# Shaping a nanobody against a bacterial GIY-YIG domain protein

The surface covered by this nanobody is built mainly from helices near the C-terminus of a bacterial GIY-YIG domain-containing protein. Leucine, valine, methionine and tyrosine side chains give it a hydrophobic character, while several glutamates add negative charge.

Target sequence: MVAASKKTVAKPAAKTPREPAAKPAVKAPREKRHHHYVYVVELADQVWNEPRFRKANPDYRLGMPFVYVGMTGLDPDLRFDKHKAGIQSNRYVFDYGLRLLPQLYEVYNPMPYEAAREMEVELAIGLREAGYGVWQA

Starting nanobody: EVQLVESGGGVVQPGGSLRLSCAASGLTSRLLIMAWYRQAAGIERELIASIVGEDTTNYVDSVKGRFTISRDNSENTMYLQMNSLRAEDTGLYYCARMLGFDPDFAYWGQGTLVTVSS

Here is the predicted structure of the unmutated complex.
């Protein structure tokens, strides 16, 4: 019986430097009503073996990373730790979560709740357009 | 599909002003990063101004106080008002829609040329 393996798509070699042109990493001073955060978690390649994950990513480009996009009222580091501990966790983050990718999201944080909900959707769309495999909370 | 078209470049004398426009289509949210980059001959593109989120603007030191980035959400258009232009401002100006500040995951316009010369 020939098993056509469920493709674990090979990751691209880490060839793209993560050194974008000088970025103005200036935090917004709007702390009073800005208590929410978006975040992005890198997922292990094995997540591509999940049929629902593949179905959610018809435009995935071979070799691109897999990610989870979420929103939280907590510090993203704490939220990720809770996922990995199985506390109010997303199954893909629990099973496949490797690390946060702050370069993709930190510039937007913090935000009001409604803005973070909108940004979560927009960031997921943008990552898919760039060819990532994405799961959104 | 996101598409960006710059306009408003031209030839201007030192001390003059120009207003660049970036007309965007296919934008899904105004909350992602919009930015202006500039490329002088023989040099890599450099970020010069950005809008992040709703209204957070940032500038590199060399343009602070002279350039103003702004956005008209009703027209999906971003602007760069450039005042007190100098010869070193000469270059090709690009608008960008960015996913984080990573140029490998940005949408770019074709660029508009600004020449500052007497």
């Amino acid at each position: 019986m020939v098993a056509a393996s469920k493709k674990t798509v090979a990751k691209p070699a880490a060839k793209t430097p993560r050194e974008p042109a000088a970025k103005p990493a200036v935090k917004a001073p709007r702390e009073k009503r800005h208590h929410h955060y978006v975040y992005v978690v890198e997922l292990a390649d094995q997540v591509w073996n999940e049929p629902r994950f593949r179905k959610a990513n018809p435009d995935y480009r071979l070799g691109m990373p897999f990610v989870y996009v979420g929103m939280t009222g907590l510090d993203p580091d704490l939220r990720f730790d809770k996922h990995k501990a199985g506390i109010q966790s997303n199954r893909y983050v629990f099973d496949y979560g490797l690390r946060l990718l702050p370069q993709l999201y930190e510039v937007y944080n913090p935000m009001p709740y409604e803005a973070a909900r909108e940004m979560e959707v927009e960031l997921a769309i943008g990552l898919r357009e760039a060819g990532y495999g994405v799961w959104q909370a | 599909e996101v598409q960006l078209v710059e306009s408003g470049g031209g030839v201007v004398q030192p001390g003059g002003s120009l207003r660049l426009s970036c007309a965007a289509s296919g934008l899904t949210s105004r909350l992602l990063i919009m930015a202006w980059y500039r490329q002088a001959a023989g040099i890599e593109r450099e970020l010069i101004a950005s809008i992040v989120g709703e209204d957070t603007t940032n500038y590199v030191d060399s343009v602070k106080g002279r350039f103003t980035i702004s956005r008209d959400n009703s027209e999906n258009t971003m602007y760069l008002q450039m005042n007190s232009l100098r010869a070193e401002d000469t270059g090709l100006y690009y608008c960008a829609r960015m996913l984080g500040f990573d140029p490998d995951f940005a949408y770019w316009g074709q660029g508009t040329l600004v020449t500052v010369s007497s």

Residues are numbered sequentially along each chain, without an antibody numbering scheme. All three binding loops of the nanobody reach the target: CDR1 lies near target E118, M119 and E122, CDR2 meets target V107 and Y108, and CDR3 extends to target G126, L127 and Y132.

All structures and binding effects described here are computed, and none is measured. Each mutant makes one edit to the working design, the best sequence up to that point, and is compared with it.

## Mutant 1: V52Q

V52 in the binder's CDR2 rests against target V107 and Y108. With glutamine in its place, the modelled interaction gets weaker, so valine stays. The mutant cannot be placed reliably on the target. A likely reason for the loss is that a longer, polar side chain is a poor substitute for a compact hydrocarbon on this hydrophobic patch.

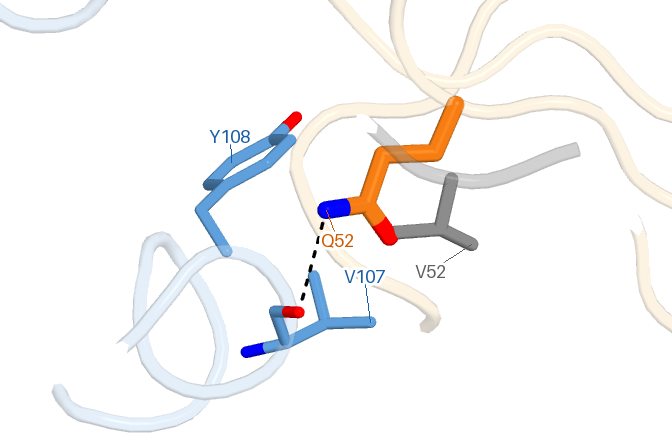
V52Q beside target V107 and Y108, with the old side chain in gray, the new one in orange and target residues in blue. Here and below, any dashes link polar atoms that lie close in one sampled model; the text goes by what most predictions agree on, which may be fewer bonds.

## Mutant 2: S29N

This edit puts asparagine in place of CDR1 residue S29, which lies against target E122. The calculation disfavors it, and serine is retained. No dependable binding geometry emerges, but the amide may need more room than is available so close to the target helix.

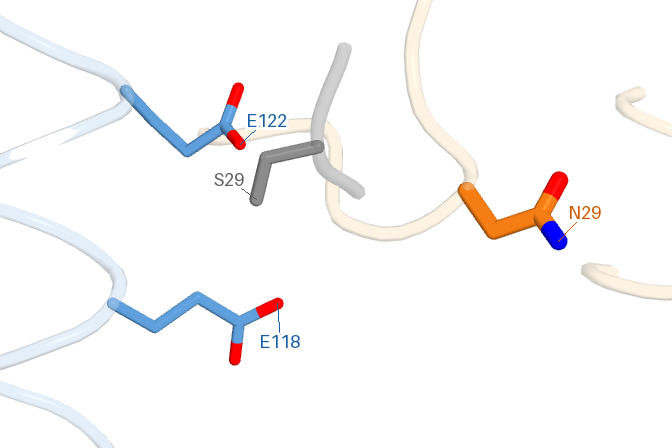
S29N laid onto the earlier design's pose, with target E118 and E122.

## Mutant 3: T28Y

T28 in CDR1 only grazes target I125 and E129, and here it becomes tyrosine. Predicted binding is reduced, and the edit is dropped. The model leaves the mutant's position uncertain, so the ring has no identifiable partners. A broad, rigid aromatic group may be hard to accommodate at this edge of the interface.

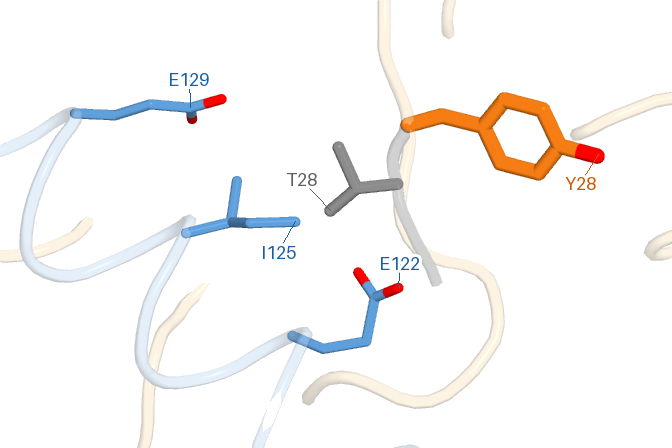
T28Y superimposed on the earlier design's pose, near target E122, I125 and E129.

## Mutant 4: L99W

Tryptophan replaces L99, a CDR3 residue that sits on target G126 and L127. The mutant scores below the working design, which is still the starting sequence. Its contacts cannot be assigned with confidence. Because glycine has no side chain, target G126 allows a close approach to the helix, and a bulky indole probably fits that space less well than leucine.

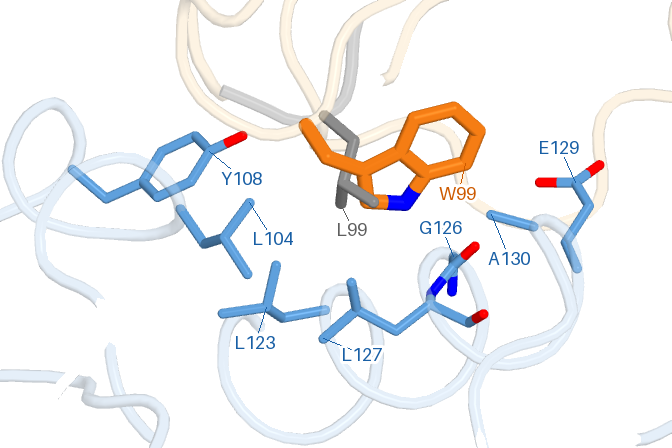
L99W among target L104, Y108, L123, G126, L127, E129 and A130.

## Mutant 5: S29R

Binder S29, in contact with target E122, is changed to arginine. The modelled interface deteriorates, and the edit is set aside. Although a positive charge might seem a natural partner for glutamate, no trustworthy arrangement is predicted. Taken with the asparagine result, this suggests that small size matters more here than complementary charge.

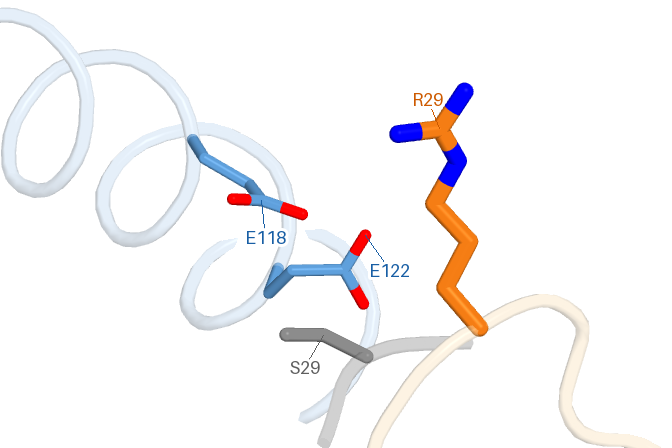
S29R placed on the earlier design's pose, alongside target E118 and E122.

## Mutant 6: T28K

Lysine is substituted for binder T28, which has only glancing contact with target I125 and E129. Predicted binding is improved, and T28K enters the working design.

The nanobody shifts, and the backbone of K28 forms a hydrogen bond to target E129. Lysine is more flexible than tyrosine, and its charge may suit the acidic surroundings. No salt bridge from K28 appears, however, so the benefit may come indirectly from the way the loop settles.

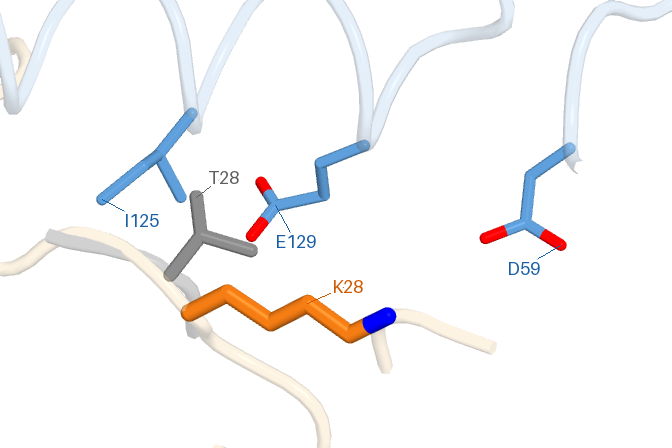
T28K with target D59, I125 and E129, the old binder laid onto the new pose.

## Mutant 7: L31R

L31 in CDR1 nestles against target E118, M119 and E122, and its backbone forms a hydrogen bond to E122. Changing it to arginine weakens the modelled interaction, so leucine remains.

R31 keeps the contacts with target E122 and makes a salt bridge to target E118, but leaves M119. As the binder shifts, its R30 loses a salt bridge to E118, its S29 loses a hydrogen bond to the E122 backbone, and its V2 parts from target E129. The new ion pair seems merely to displace an existing one, at the cost of hydrophobic contact.

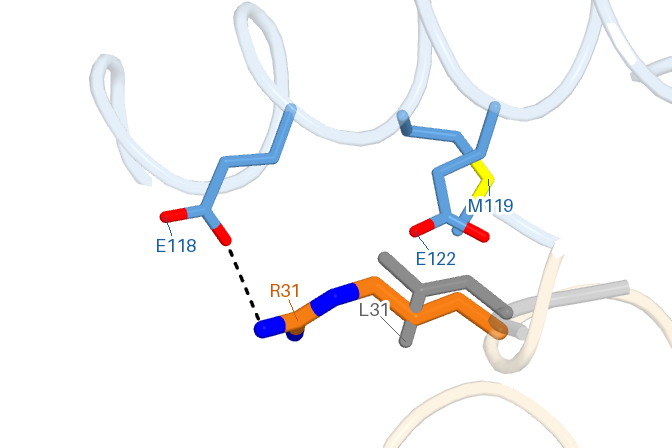
L31R next to target E118, M119 and E122.

## Mutant 8: T57S

T57 in CDR2 has no persistent contact with the target. When it is trimmed to serine, predicted binding is essentially unchanged, and the working design keeps threonine. The binder moves somewhat, but S57 also finds no steady partner, so the missing methyl group probably contributes little.

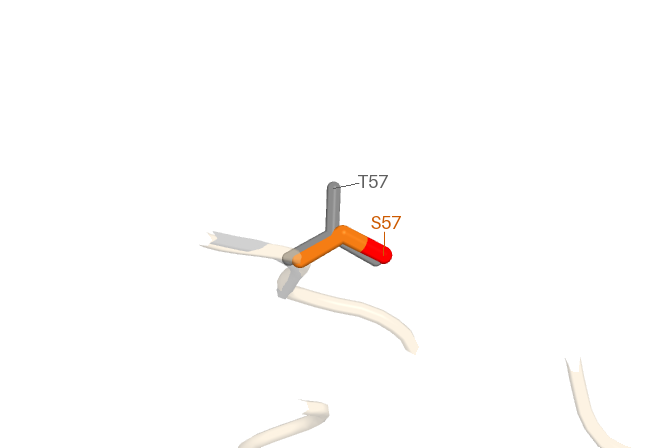
T57S with the old binder laid onto the new pose and no target residue close enough to draw.

## Mutant 9: T57Q

The same binder threonine, without a regular target partner, now becomes glutamine. This mutant scores about level with the working design and is not carried forward. Despite its longer reach and a shift in the pose, Q57 makes no lasting contact. The position appears to lie outside the functional interface.

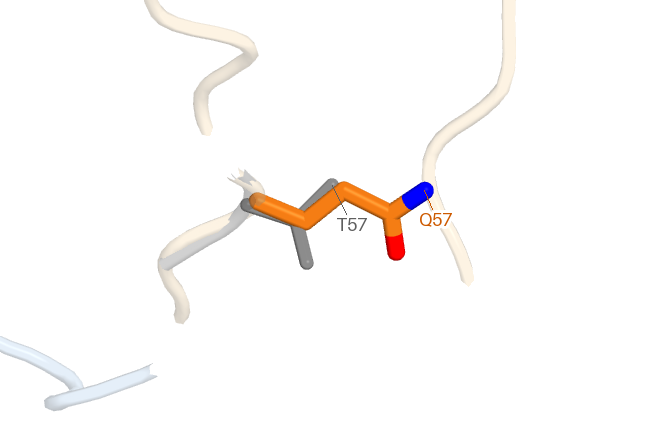
T57Q with the old binder overlaid on the new pose and no target residue within drawing range.

## Mutant 10: S29H

In the working design, binder S29 fits against target E122 and I125 and forms hydrogen bonds to both the side chain and the backbone of E122. Histidine at this position is strongly disfavored by the calculation and is not adopted.

The model finds no convincing placement for the mutant. Serine's short hydroxyl can bond close to the helix, where an imidazole ring would probably be crowded. The same explanation fits asparagine and arginine, which are also larger than serine.

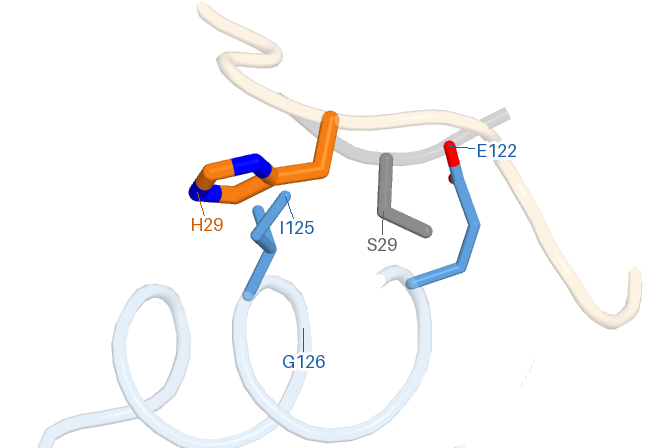
S29H laid onto the earlier design's pose, with target E122, I125 and G126.

## Mutant 11: L99I

Binder L99, which now leans on target G126, is exchanged for its isomer isoleucine. The modelled interface improves, and L99I joins T28K in the working design.

In an adjusted pose, I99 touches both G126 and L127 of the target, and its backbone forms a hydrogen bond to target Y108. Isoleucine branches closer to the backbone than leucine without adding the bulk of tryptophan. The site therefore appears to respond to shape at a moderate side-chain size.

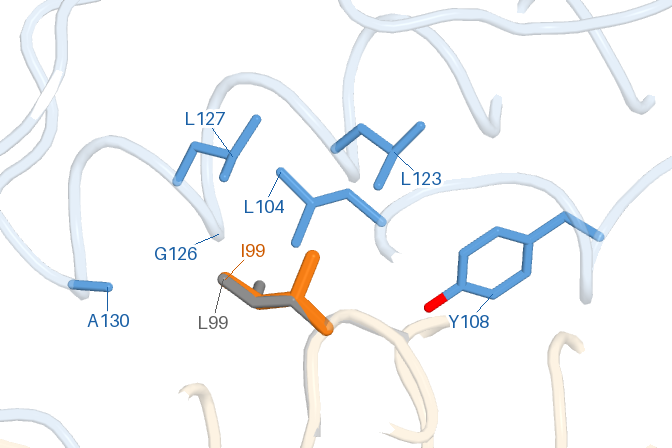
L99I with target L104, Y108, L123, G126, L127 and A130, the old binder laid onto the new pose.

## Mutant 12: F105L

F105 in CDR3 contacts target L104 and Y132. With leucine replacing it, the modelled interaction gets stronger, and F105L is carried forward.

L105 retains only target Y132 as a partner. The binder repositions, and its L32 gains both packing and a backbone hydrogen bond with target E122. Meanwhile, binder V2 loses contact with target E129, and the backbone hydrogen bonds from K28 to target E129 and from I99 to target Y108 disappear. The smaller side chain may let CDR1 seat better, although this exchange of contacts does not by itself explain the gain.

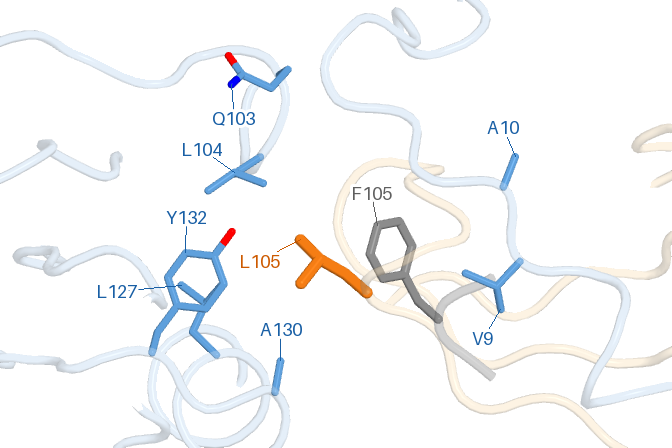
F105L amid target V9, A10, Q103, L104, L127, A130 and Y132.

## Mutant 13: T56R

Arginine takes the place of T56, a CDR2 residue that does not consistently reach the target. Predicted binding stays about the same, and threonine is kept. The pose shifts, and R56 forms hydrogen bonds to the backbone of target V107 and Y108. Their value may be offset by the cost of immobilizing a long side chain and stripping water from it.

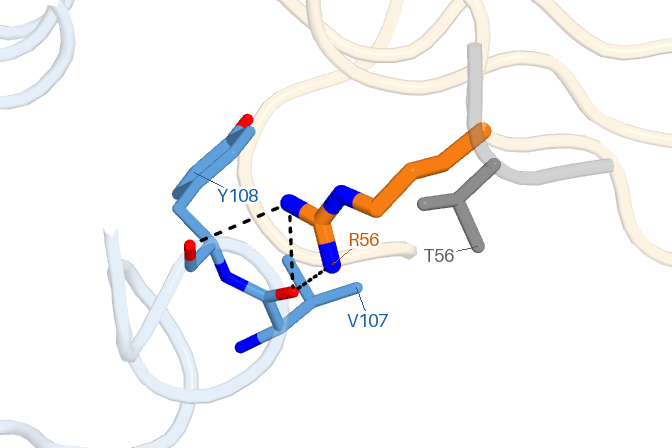
T56R beside target V107 and Y108.

## Mutant 14: G100I

G100 in CDR3 lightly brushes target Q103, L104 and Y108. Converted to isoleucine, it gives a mutant that scores far below the working design, so glycine stays. I100 touches target L104, but the nanobody as a whole binds in a different arrangement. Glycine probably permits a close approach or a loop conformation that a branched side chain prevents.

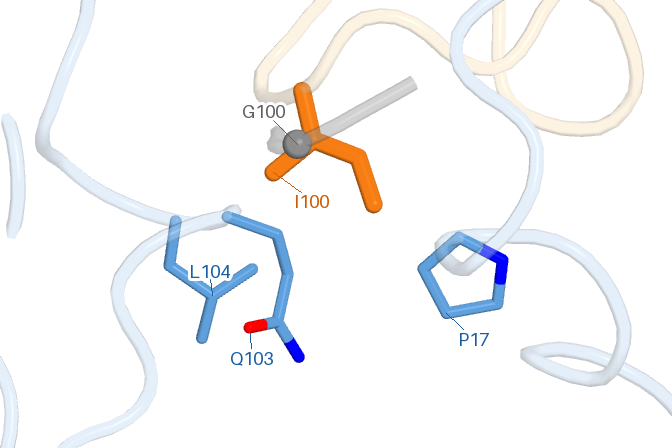
G100I with target P17, Q103 and L104.

## Mutant 15: L32Y

L32 in CDR1 lies among target Y108, E122 and L123, with its backbone hydrogen-bonded to E122. On substitution with tyrosine, predicted binding is greatly reduced, and the edit is discarded. The mutant has no well-defined position on the target. Leucine spans neighboring helical segments here, and the space between them is probably too tight for a ring tipped with a hydroxyl.

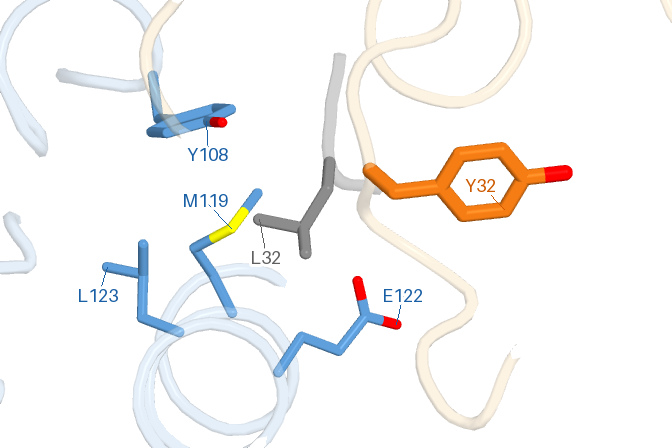
L32Y overlaid on the earlier design's pose, with target Y108, M119, E122 and L123.

## Mutant 16: L105R

Binder L105, which rests on target Y132, becomes arginine. The modelled interface deteriorates, and leucine is retained. The nanobody adopts another pose, in which R105 meets target P65 instead. A charged group is plausibly a poor match for the largely nonpolar spot that both leucine and phenylalanine occupy.

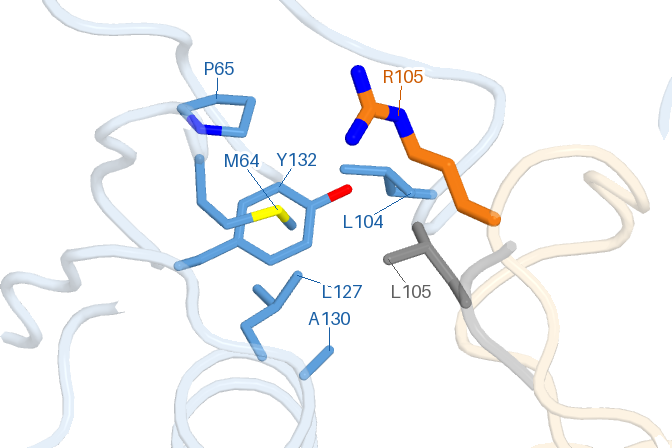
L105R with target M64, P65, L104, L127, A130 and Y132.

## Mutant 17: R30Q

R30 in CDR1 makes a salt bridge with target E118 and a backbone hydrogen bond to target E122. The edit to glutamine is disfavored by the calculation, so arginine remains.

Q30 preserves the backbone bond but, being neutral, cannot form the salt bridge. In the shifted pose, binder K28 gains packing and a backbone hydrogen bond with target E129, while binder L32 loses its backbone bond to target E122. The missing charge pair is the likeliest cause of the decline.

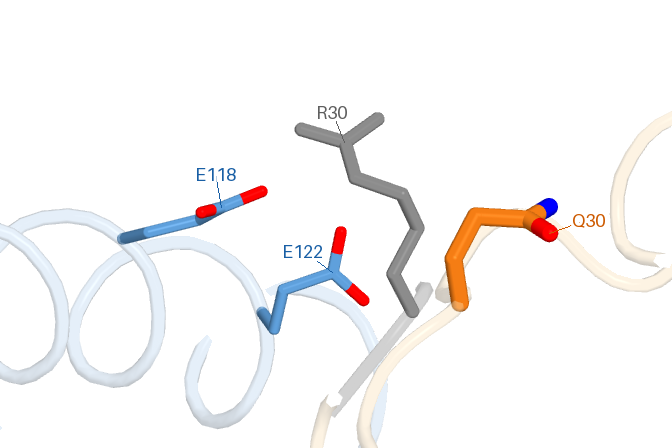
R30Q beside target E118 and E122.

## The final design

The best design of the series carries T28K, L99I and F105L. It scores far above the starting nanobody, and its interface is predicted with confidence.

Final sequence: EVQLVESGGGVVQPGGSLRLSCAASGLKSRLLIMAWYRQAAGIERELIASIVGEDTTNYVDSVKGRFTISRDNSENTMYLQMNSLRAEDTGLYYCARMIGFDPDLAYWGQGTLVTVSS

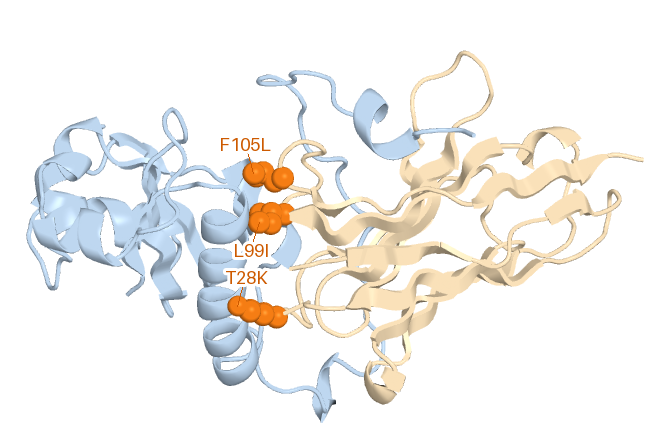
The whole final complex, with the target in pale blue, the binder in pale orange and the side chains that differ from the start as orange spheres.

## What this target wants from a binder

The predictions favor a CDR1 that closely follows the target's acidic helix, with the backbone of binder residues 30 to 32 hydrogen-bonded to target E122. The preferred side chains are a flexible lysine at 28, a small serine at 29, an arginine at 30 to pair with target E118, and leucines at 31 and 32 to cover target M119, Y108 and L123.

Elsewhere, the calculation favors moderately sized aliphatic groups: binder V52 against target V107 and Y108, I99 against target G126 and L127, and L105 against target Y132, with glycine kept at binder position 100. In the final model, binder I33 and F101 add hydrophobic contact and binder R97 pairs with target E129, although no edit tests them. Binder positions 56 and 57 are indifferent to the edits examined.

The predictions argue against extra bulk at binder positions 29, 32, 99 and 100, tyrosine at 28, loss of the charge at 30, and polar or charged replacements at 31, 52 and 105. On this surface, a close steric fit appears to matter more than an added hydrogen bond or charge.